A patch of protein surface that mixes charged groups with aromatic rings and greasy side chains poses an awkward problem: a binder has to cover the oily parts while leaving the charges with water or a suitable partner. The site here, on a DUF4738 domain-containing protein from Bacteroidaceae, is such a patch, and the binder is a nanobody. Every structure and binding effect below is computed, so however plausible, none is a measurement.

The target: MSRRYLFAFMLVVGYLLSSCNETKNKINDKNTRDTISVDLSIKPGQVERKHKVIPFDSVNVDSIVGNYHVLYKTQDNGQVVTYPITDGKEKYTECYANGDVVLTINKDGKDILLNRKIQRDDFRAFIPEKEIVKYILSNFSIREVRDNEIAFDISFCIPDTDIYYPFEFIVSDNGSIKINEIIVEESDM

The starting nanobody: EVQLQASGGGLVQAGGSLRLSCAASGRTSSNGPMAWFRQAPGKEREFVTAINWRSGDTSYTDSVKGRFTISRDNAKNTVYLEMNSLKPEDTAVYYCATNTAVASSGYTPEEFYFYWGQGTQVTVSS

Predicted complex (target, then binder):
């Protein structure tokens, strides 16, 4: 393997650990749901098999940042995303549960947002239709506070890969929402 | 929707050179890879080379290192494959492929290329 090829492998592994691999590593086998997945490559007469679903690892955050009180949780939303995998001559399907964000923001005793649901498909303007069905929620976190708004990071990934879409999710004090795609710059390493 | 147009294939004698092009349209930005794959008759499709659109990082399969060079022209949304010292075993249909997401490397597993060109035939005579 060339030096360039080895470098590319290291970057791929590093990204997986920071996004989708952390979600996978926290998954408890006891939380796996039985789900029937349909592989479109299955020919007529073949027996469909149930696949274990890797559960969504939910988090809860209760944080005070400046004059904002931010509560959010990420939770299983009932979607299952499927991935056809070829490992040598073996073919199988991996299944992952997806999640949503539920966000409450209070500033100076006033609710700016109350239990606002944020979901993958809200991002259809940014993630192409052919691709969006293959993404799961990978991160939601507070980015920064500004004078009249608070910004969050939100991203979606293909599990066990370094493939992702990062966004900035901005909530103004009047409750309006703006979404910006983050343009990732890579410098030479 | 992203569309890829591969071109530049043809018939060449062993030891010769060809330049392939893959033009992308339908999306104005991408941080992901553009890759070349090839499929010889009776063989499975195999990875040849990839370049990251933004970083310029490259990867190559071992059998083409030192002979093939991938490059990009971001202004034209086009990736090139310079193939030198061609061998009969390089005979294949060459496909370009991409996705639109961020990726940190020039290599992405084949399953995650969502857009494929129609292919261009390369034939190397002995």
């Amino acid at each position: 393997m060339s030096r360039r090829y080895l470098f590319a492998f290291m970057l791929v592994v590093g990204y997986l650990l920071s996004s989708c691999n952390e979600t996978k590593n926290k998954i408890n086998d006891k939380n796996t749901r039985d789900t029937i997945s349909v592989d479109l490559s299955i020919k007529p007469g073949q027996v469909e098999r149930k696949h274990k679903v890797i559960p969504f690892d939910s988090v809860n955050v209760d944080s005070i940042v400046g004059n904002y009180h931010v509560l959010y949780k990420t939770q299983d939303n009932g979607q299952v995303v499927t991935y056809p995998i070829t490992d040598g001559k073996e073919k199988y399907t991996e299944c992952y549960a997806n999640g949503d964000v539920v966000l409450t923001i209070n500033k100076d005793g006033k609710d700016i947002l109350l239990n606002r649901k944020i979901q993958r498909d809200d991002f259809r303007a940014f993630i192409p239709e052919k691709e969006i069905v293959k993404y799961i929620l990978s991160n939601f976190s507070i980015r920064e506070v500004r004078d009249n708004e608070i910004a969050f990071d939100i991203s979606f990934c293909i599990p066990d890969t370094d493939i992702y879409y990062p966004f900035e999710f901005i909530v103004s004090d009047n409750g309006s929402i703006k979404i910006n795609e983050i343009i990732v710059e890579e410098s030479d390493m | 929707e992203v569309q890829l147009q591969a071109s530049g294939g043809g018939l060449v004698q062993a030891g010769g050179s060809l330049r392939l092009s893959c033009a992308a349209s339908g999306r104005t930005s991408s941080n992901g890879p553009m890759a070349w794959f090839r499929q010889a008759p009776g063989k499975e499709r195999e990875f040849v080379t990839a370049i990251n659109w933004r970083s310029g990082d490259t990867s190559y399969t071992d059998s083409v290192k030192g002979r093939f060079t991938i490059s990009r022209d971001n202004a034209k949304n086009t990736v090139y494959l310079e193939m030198n010292s061609l061998k009969p075993e390089d005979t294949a249909v060459y496909y370009c492929a991409t996705n639109t997401a961020v990726a940190s490397s020039g290599y992405t597993p084949e399953e995650f290329y969502f857009y494929w060109g129609q292919g261009t035939q390369v034939t190397v005579s002995s």

Residues are numbered sequentially along each chain, without an antibody numbering scheme. The nanobody docks mainly through its CDR3 loop, which lies against the target's K130 to Y135 and I158 to P166 stretches. Each round makes one change to the parent sequence, the best design so far.

## Round 1: S55->T

How does S55->T stack up against the parent sequence? Roughly level in predicted binding. This CDR2 serine only grazes the target's E186, and threonine does the same, although the pose shifts. The extra methyl group seems to find little to do, and the serine stays.

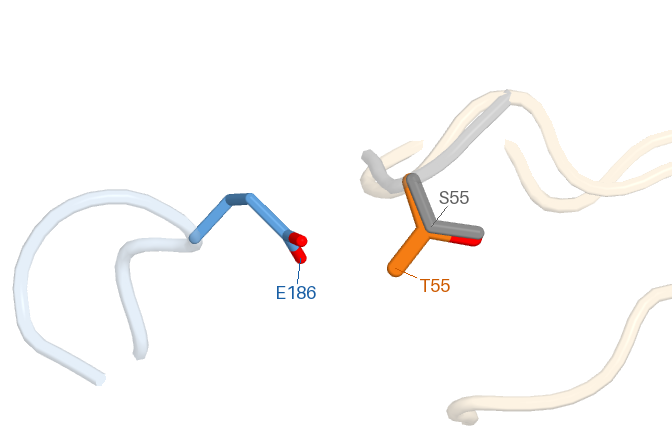
S55->T beside the target's E186, with the old binder overlaid on the new pose, the old side chain gray, the new one orange and target residues blue. Only one of the repeated predictions is pictured each time, with dashes for its possible hydrogen bonds; the text counts only contacts that most of the models share.

## Round 2: G106->R

Would G106->R help or hurt the interaction? Neither, really, in the prediction. The CDR3 glycine has no lasting contact with the target. Arginine could pair with the target's acidic D162 but only brushes it, while the pose shifts and the binder's T100 stops packing against the target's E131. The parent sequence stands.

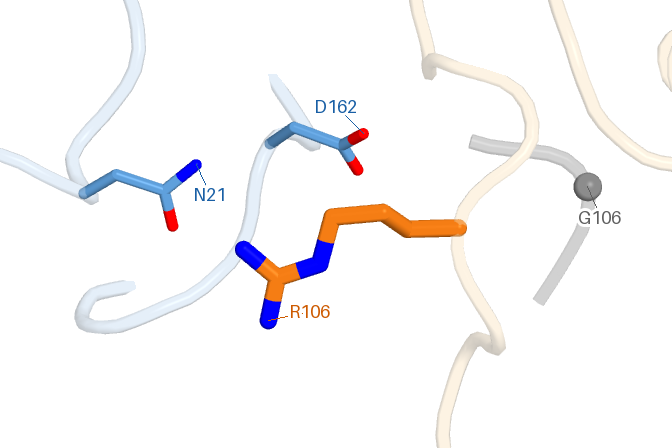
G106->R with the target's N21 and D162, the old binder overlaid on the new pose.

## Round 3: A103->F

Does A103->F weaken or strengthen the binder's grip? It is predicted to weaken it. This CDR3 alanine lightly touches the target's D162 and I163, and phenylalanine yields no reliable pose. The rigid ring may fit poorly here, though there are no contacts to confirm that. Alanine is kept.

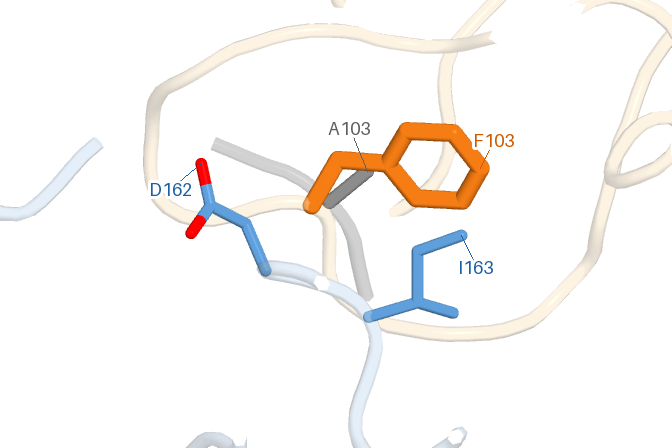
A103->F with the target's D162 and I163.

## Round 4: A101->G

Is binding preserved, improved or reduced after A101->G? Improved, by prediction. In CDR3, the alanine packs against the target's Y135 and Y165. Glycine merely skims those rings, along with E131, I163 and Y164, in a shifted pose. Lighter contact does not itself explain a gain, but losing the methyl may let the loop settle more comfortably. G101 enters the parent sequence.

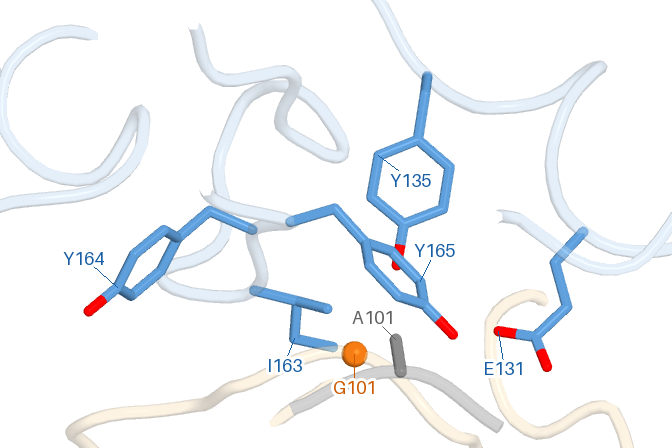
A101->G among the target's E131, Y135, I163, Y164 and Y165.

## Round 5: F114->M

Would F114->M make the binder better? Probably not; it looks worse in the model. This CDR3 phenylalanine packs against the target's K130, E131, K134 and I158, and its backbone hydrogen-bonds to K130. Methionine shifts the pose and keeps only the packing with E131 and K134. A flexible chain apparently covers less than a broad ring, so F114 stays.

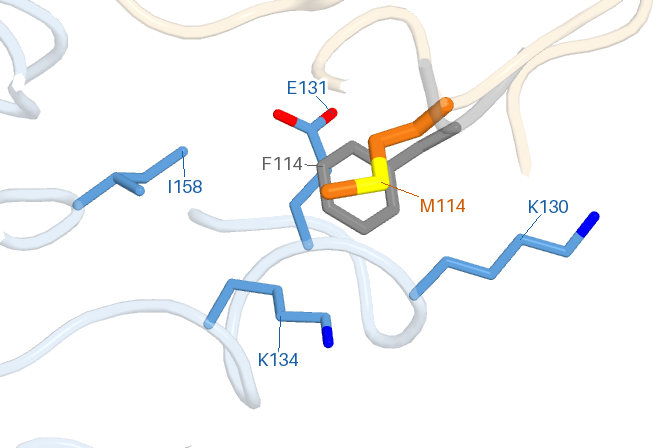
F114->M with the target's K130, E131, K134 and I158.

## Round 6: T100->V

Is it true that T100->V would impair recognition? True, and severely, the prediction says. The CDR3 threonine hydrogen-bonds to the target's E131 and Y165 and also packs against E131. Valine has nearly the same shape with a methyl replacing the hydroxyl, yet gives no dependable pose. That points to the hydroxyl as the important part, and threonine remains.

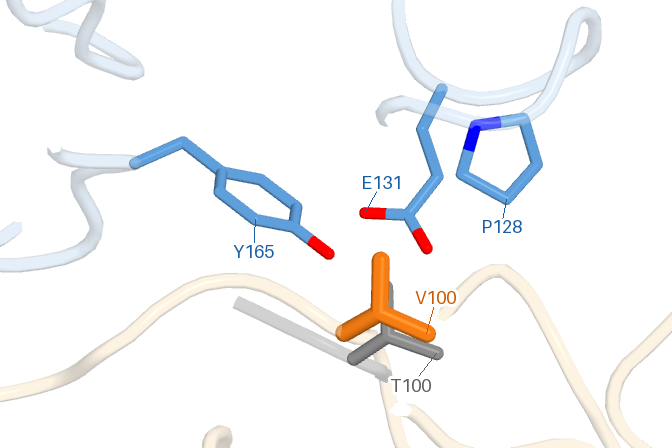
T100->V with the target's P128, E131 and Y165.

## Round 7: F114->E

How does F114->E compare with the parent sequence? Its predicted binding falls far behind. The ring's packing from the target's K130 to I158 gives way to an unresolved pose. Despite the nearby lysines, glutamate probably suffers from bringing charge near E131 and the greasy I158. The change is dropped.

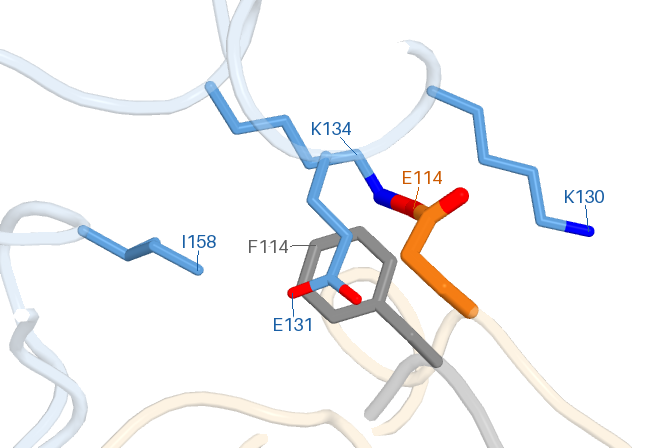
F114->E with the target's K130, E131, K134 and I158.

## Round 8: G101->R

Would G101->R help or hurt? It is expected to hurt badly. Glycine sits within grazing distance of the target's Y135, Y165 and their neighbors, whereas arginine leaves the docking uncertain. If even alanine is less welcome here, a long charged chain likely has no room. Glycine stays.

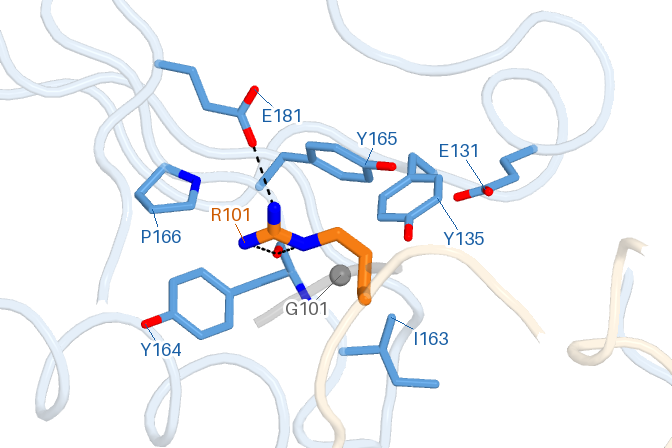
G101->R with the target's E131, Y135 and I163 through P166.

## Round 9: F114->G

Does F114->G loosen or tighten the grip? It loosens it greatly in the prediction, and no trustworthy pose emerges. Glycine removes the ring that lay against the target's K130, E131, K134 and I158, and makes the backbone floppier. Either could contribute, and the parent sequence is unchanged.

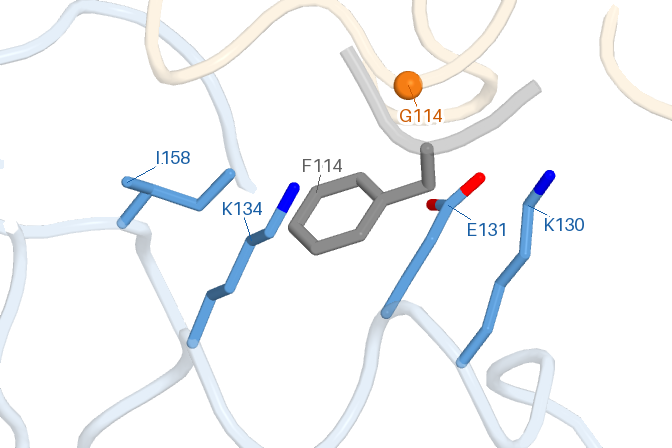
F114->G with the target's K130, E131, K134 and I158.

## Round 10: F114->K

After F114->K, is binding preserved, improved or reduced? Predicted binding is sharply reduced, with no convincing pose. Lysine might complement the target's E131, but it gives up the ring's packing and brings positive charge toward K130 and K134. With both charges faring badly, this spot appears to want a broad nonpolar face. F114 is retained.

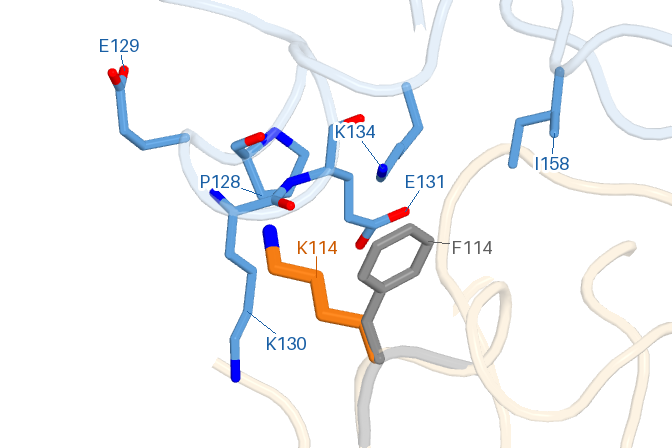
F114->K overlaid on the earlier design's pose, with the target's P128 through E131, K134 and I158.

## Round 11: T100->D

Would T100->D make a better binder? Probably not; it is modelled as far worse. In a shifted pose, aspartate makes backbone hydrogen bonds to the target's E131 and Y165 but loses threonine's side-chain bonds. Its negative charge also lands close to that of E131. Trading a hydrogen-bond donor for a repelling group plausibly explains the drop, and T100 stays.

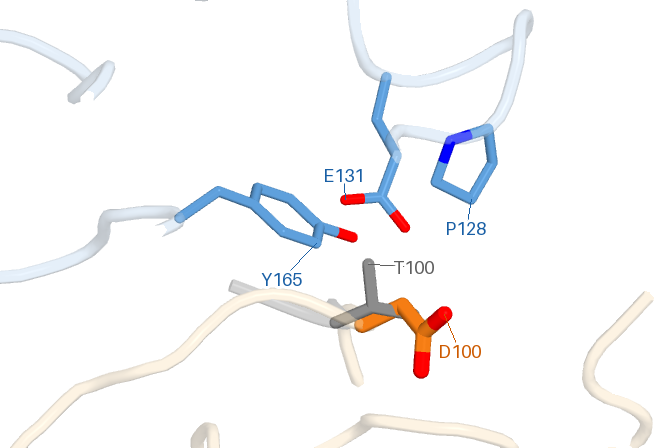
T100->D with the target's P128, E131 and Y165.

## Round 12: A103->L

Is it true that A103->L would impair recognition? Not true; recognition is predicted to improve. Where alanine only brushed the target's D162 and I163, leucine packs against D162. The pose shifts, and the binder's S104 gains backbone and side-chain hydrogen bonds to the D162 backbone, while its S105 loses a backbone bond to that residue.

Leucine may offer useful bulk in a more adaptable shape than phenylalanine, though the ring was tried before G101 arrived. L103 joins the parent sequence.

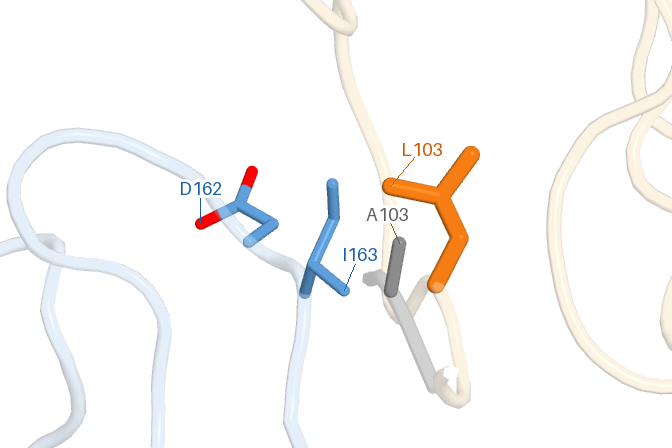
A103->L with the target's D162 and I163.

## Round 13: T100->M

Where does T100->M stand against the parent sequence? Far behind in predicted binding, and without a credible pose. Methionine is longer than threonine and cannot reproduce its side-chain hydrogen bonds to the target's E131 and Y165. Like valine and aspartate, it lacks the hydroxyl, the likeliest common cause. Threonine is kept.

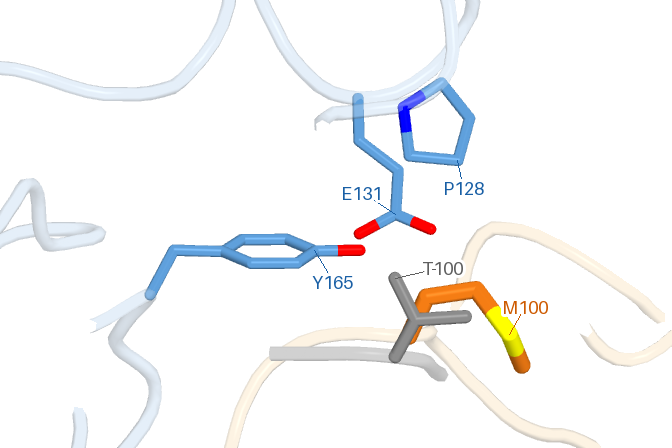
T100->M with the target's P128, E131 and Y165.

## Round 14: Y115->S

Would Y115->S help or hurt the interaction? The model says it would hurt a great deal. This CDR3 tyrosine packs against the target's K130 and E131 and hydrogen-bonds to E131; with serine, the pose is unsettled. Serine keeps a hydroxyl but presumably lacks the reach and packing surface of the ring. Y115 remains.

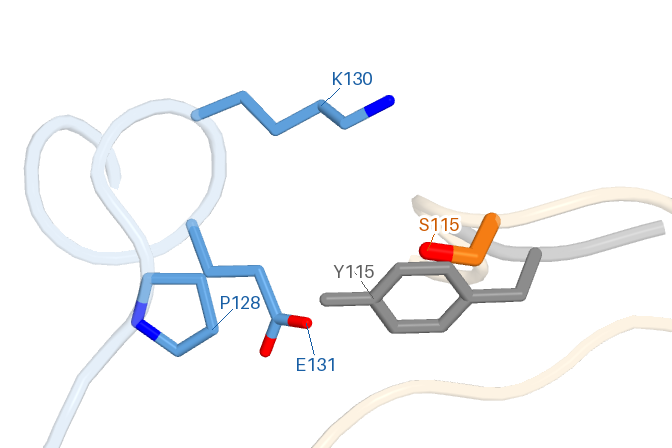
Y115->S with the target's P128, K130 and E131.

## Round 15: S104->R

Does S104->R weaken or strengthen the grip? It is predicted to strengthen it. The CDR3 serine hydrogen-bonds to the backbone of the target's D162 through both its backbone and its side chain. Arginine keeps the backbone bond and trades the other for packing against D162 and Y164. Its charge may suit the acidic surroundings, but no salt bridge appears, so added packing is the better-supported explanation. R104 is carried forward.

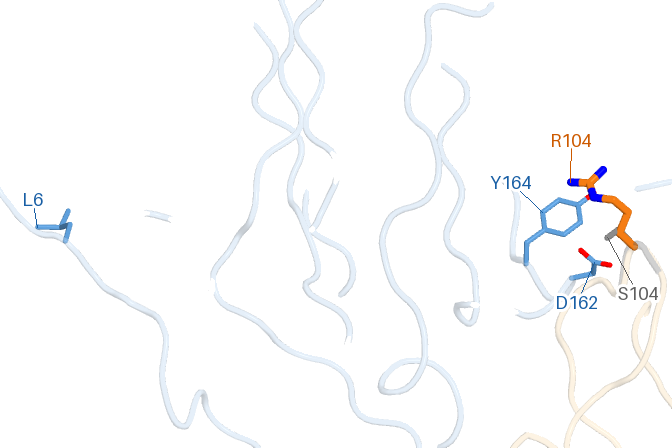
S104->R with the target's D162 and Y164.

## Round 16: G101->K

Is binding preserved, improved or reduced by G101->K? Greatly reduced, according to the prediction. Glycine's light contacts around the target's Y135 and Y165 are replaced by no well-defined pose at all. Lysine echoes arginine, again suggesting a cramped spot, and glycine stays.

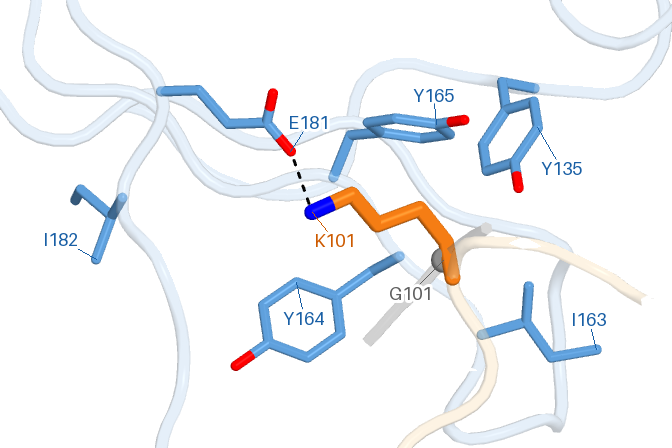
G101->K with the target's Y135, I163 through Y165, E181 and I182.

## What this target wants

The best design is A101->G/A103->L/S104->R, which has a confidently modelled interface and is predicted to bind far better than the starting nanobody.

Its sequence: EVQLQASGGGLVQAGGSLRLSCAASGRTSSNGPMAWFRQAPGKEREFVTAINWRSGDTSYTDSVKGRFTISRDNAKNTVYLEMNSLKPEDTAVYYCATNTGVLRSGYTPEEFYFYWGQGTQVTVSS

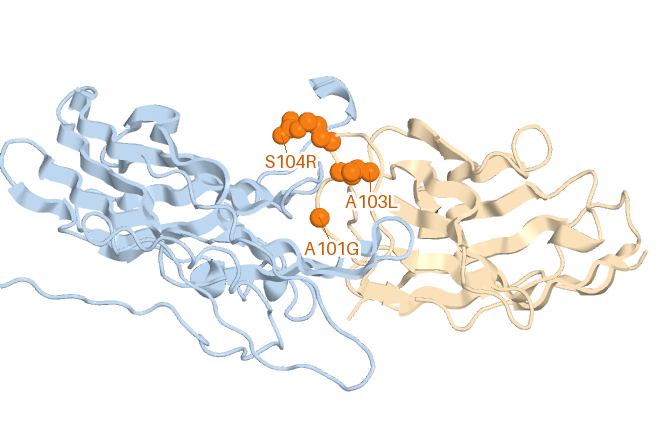
The final complex, with the target pale blue, the binder pale orange and the side chains that differ from the start as orange spheres.

The predictions favor a CDR3 anchored around the target's E131. That means a small hydroxyl-bearing side chain at binder position 100 to bond with E131 and Y165, phenylalanine at 114 to cover K130, E131, K134 and I158, and tyrosine at 115 to pack and hydrogen-bond alongside. The binder's V102, bonded to the backbone of the target's Y164, and F112, packed against the target's Y83, K134, I158 and T161, also contribute contacts, though neither was varied.

Near the target's D162 to Y165 stretch, the models prefer glycine at binder position 101, leucine at 103 and arginine at 104, while the changes tried at 55 and 106 make little difference. They argue against losing the hydroxyl at 100 or putting an acid there, against long charged chains at 101, against giving up the rings at 114 and 115, and, more tentatively, against a ring at 103.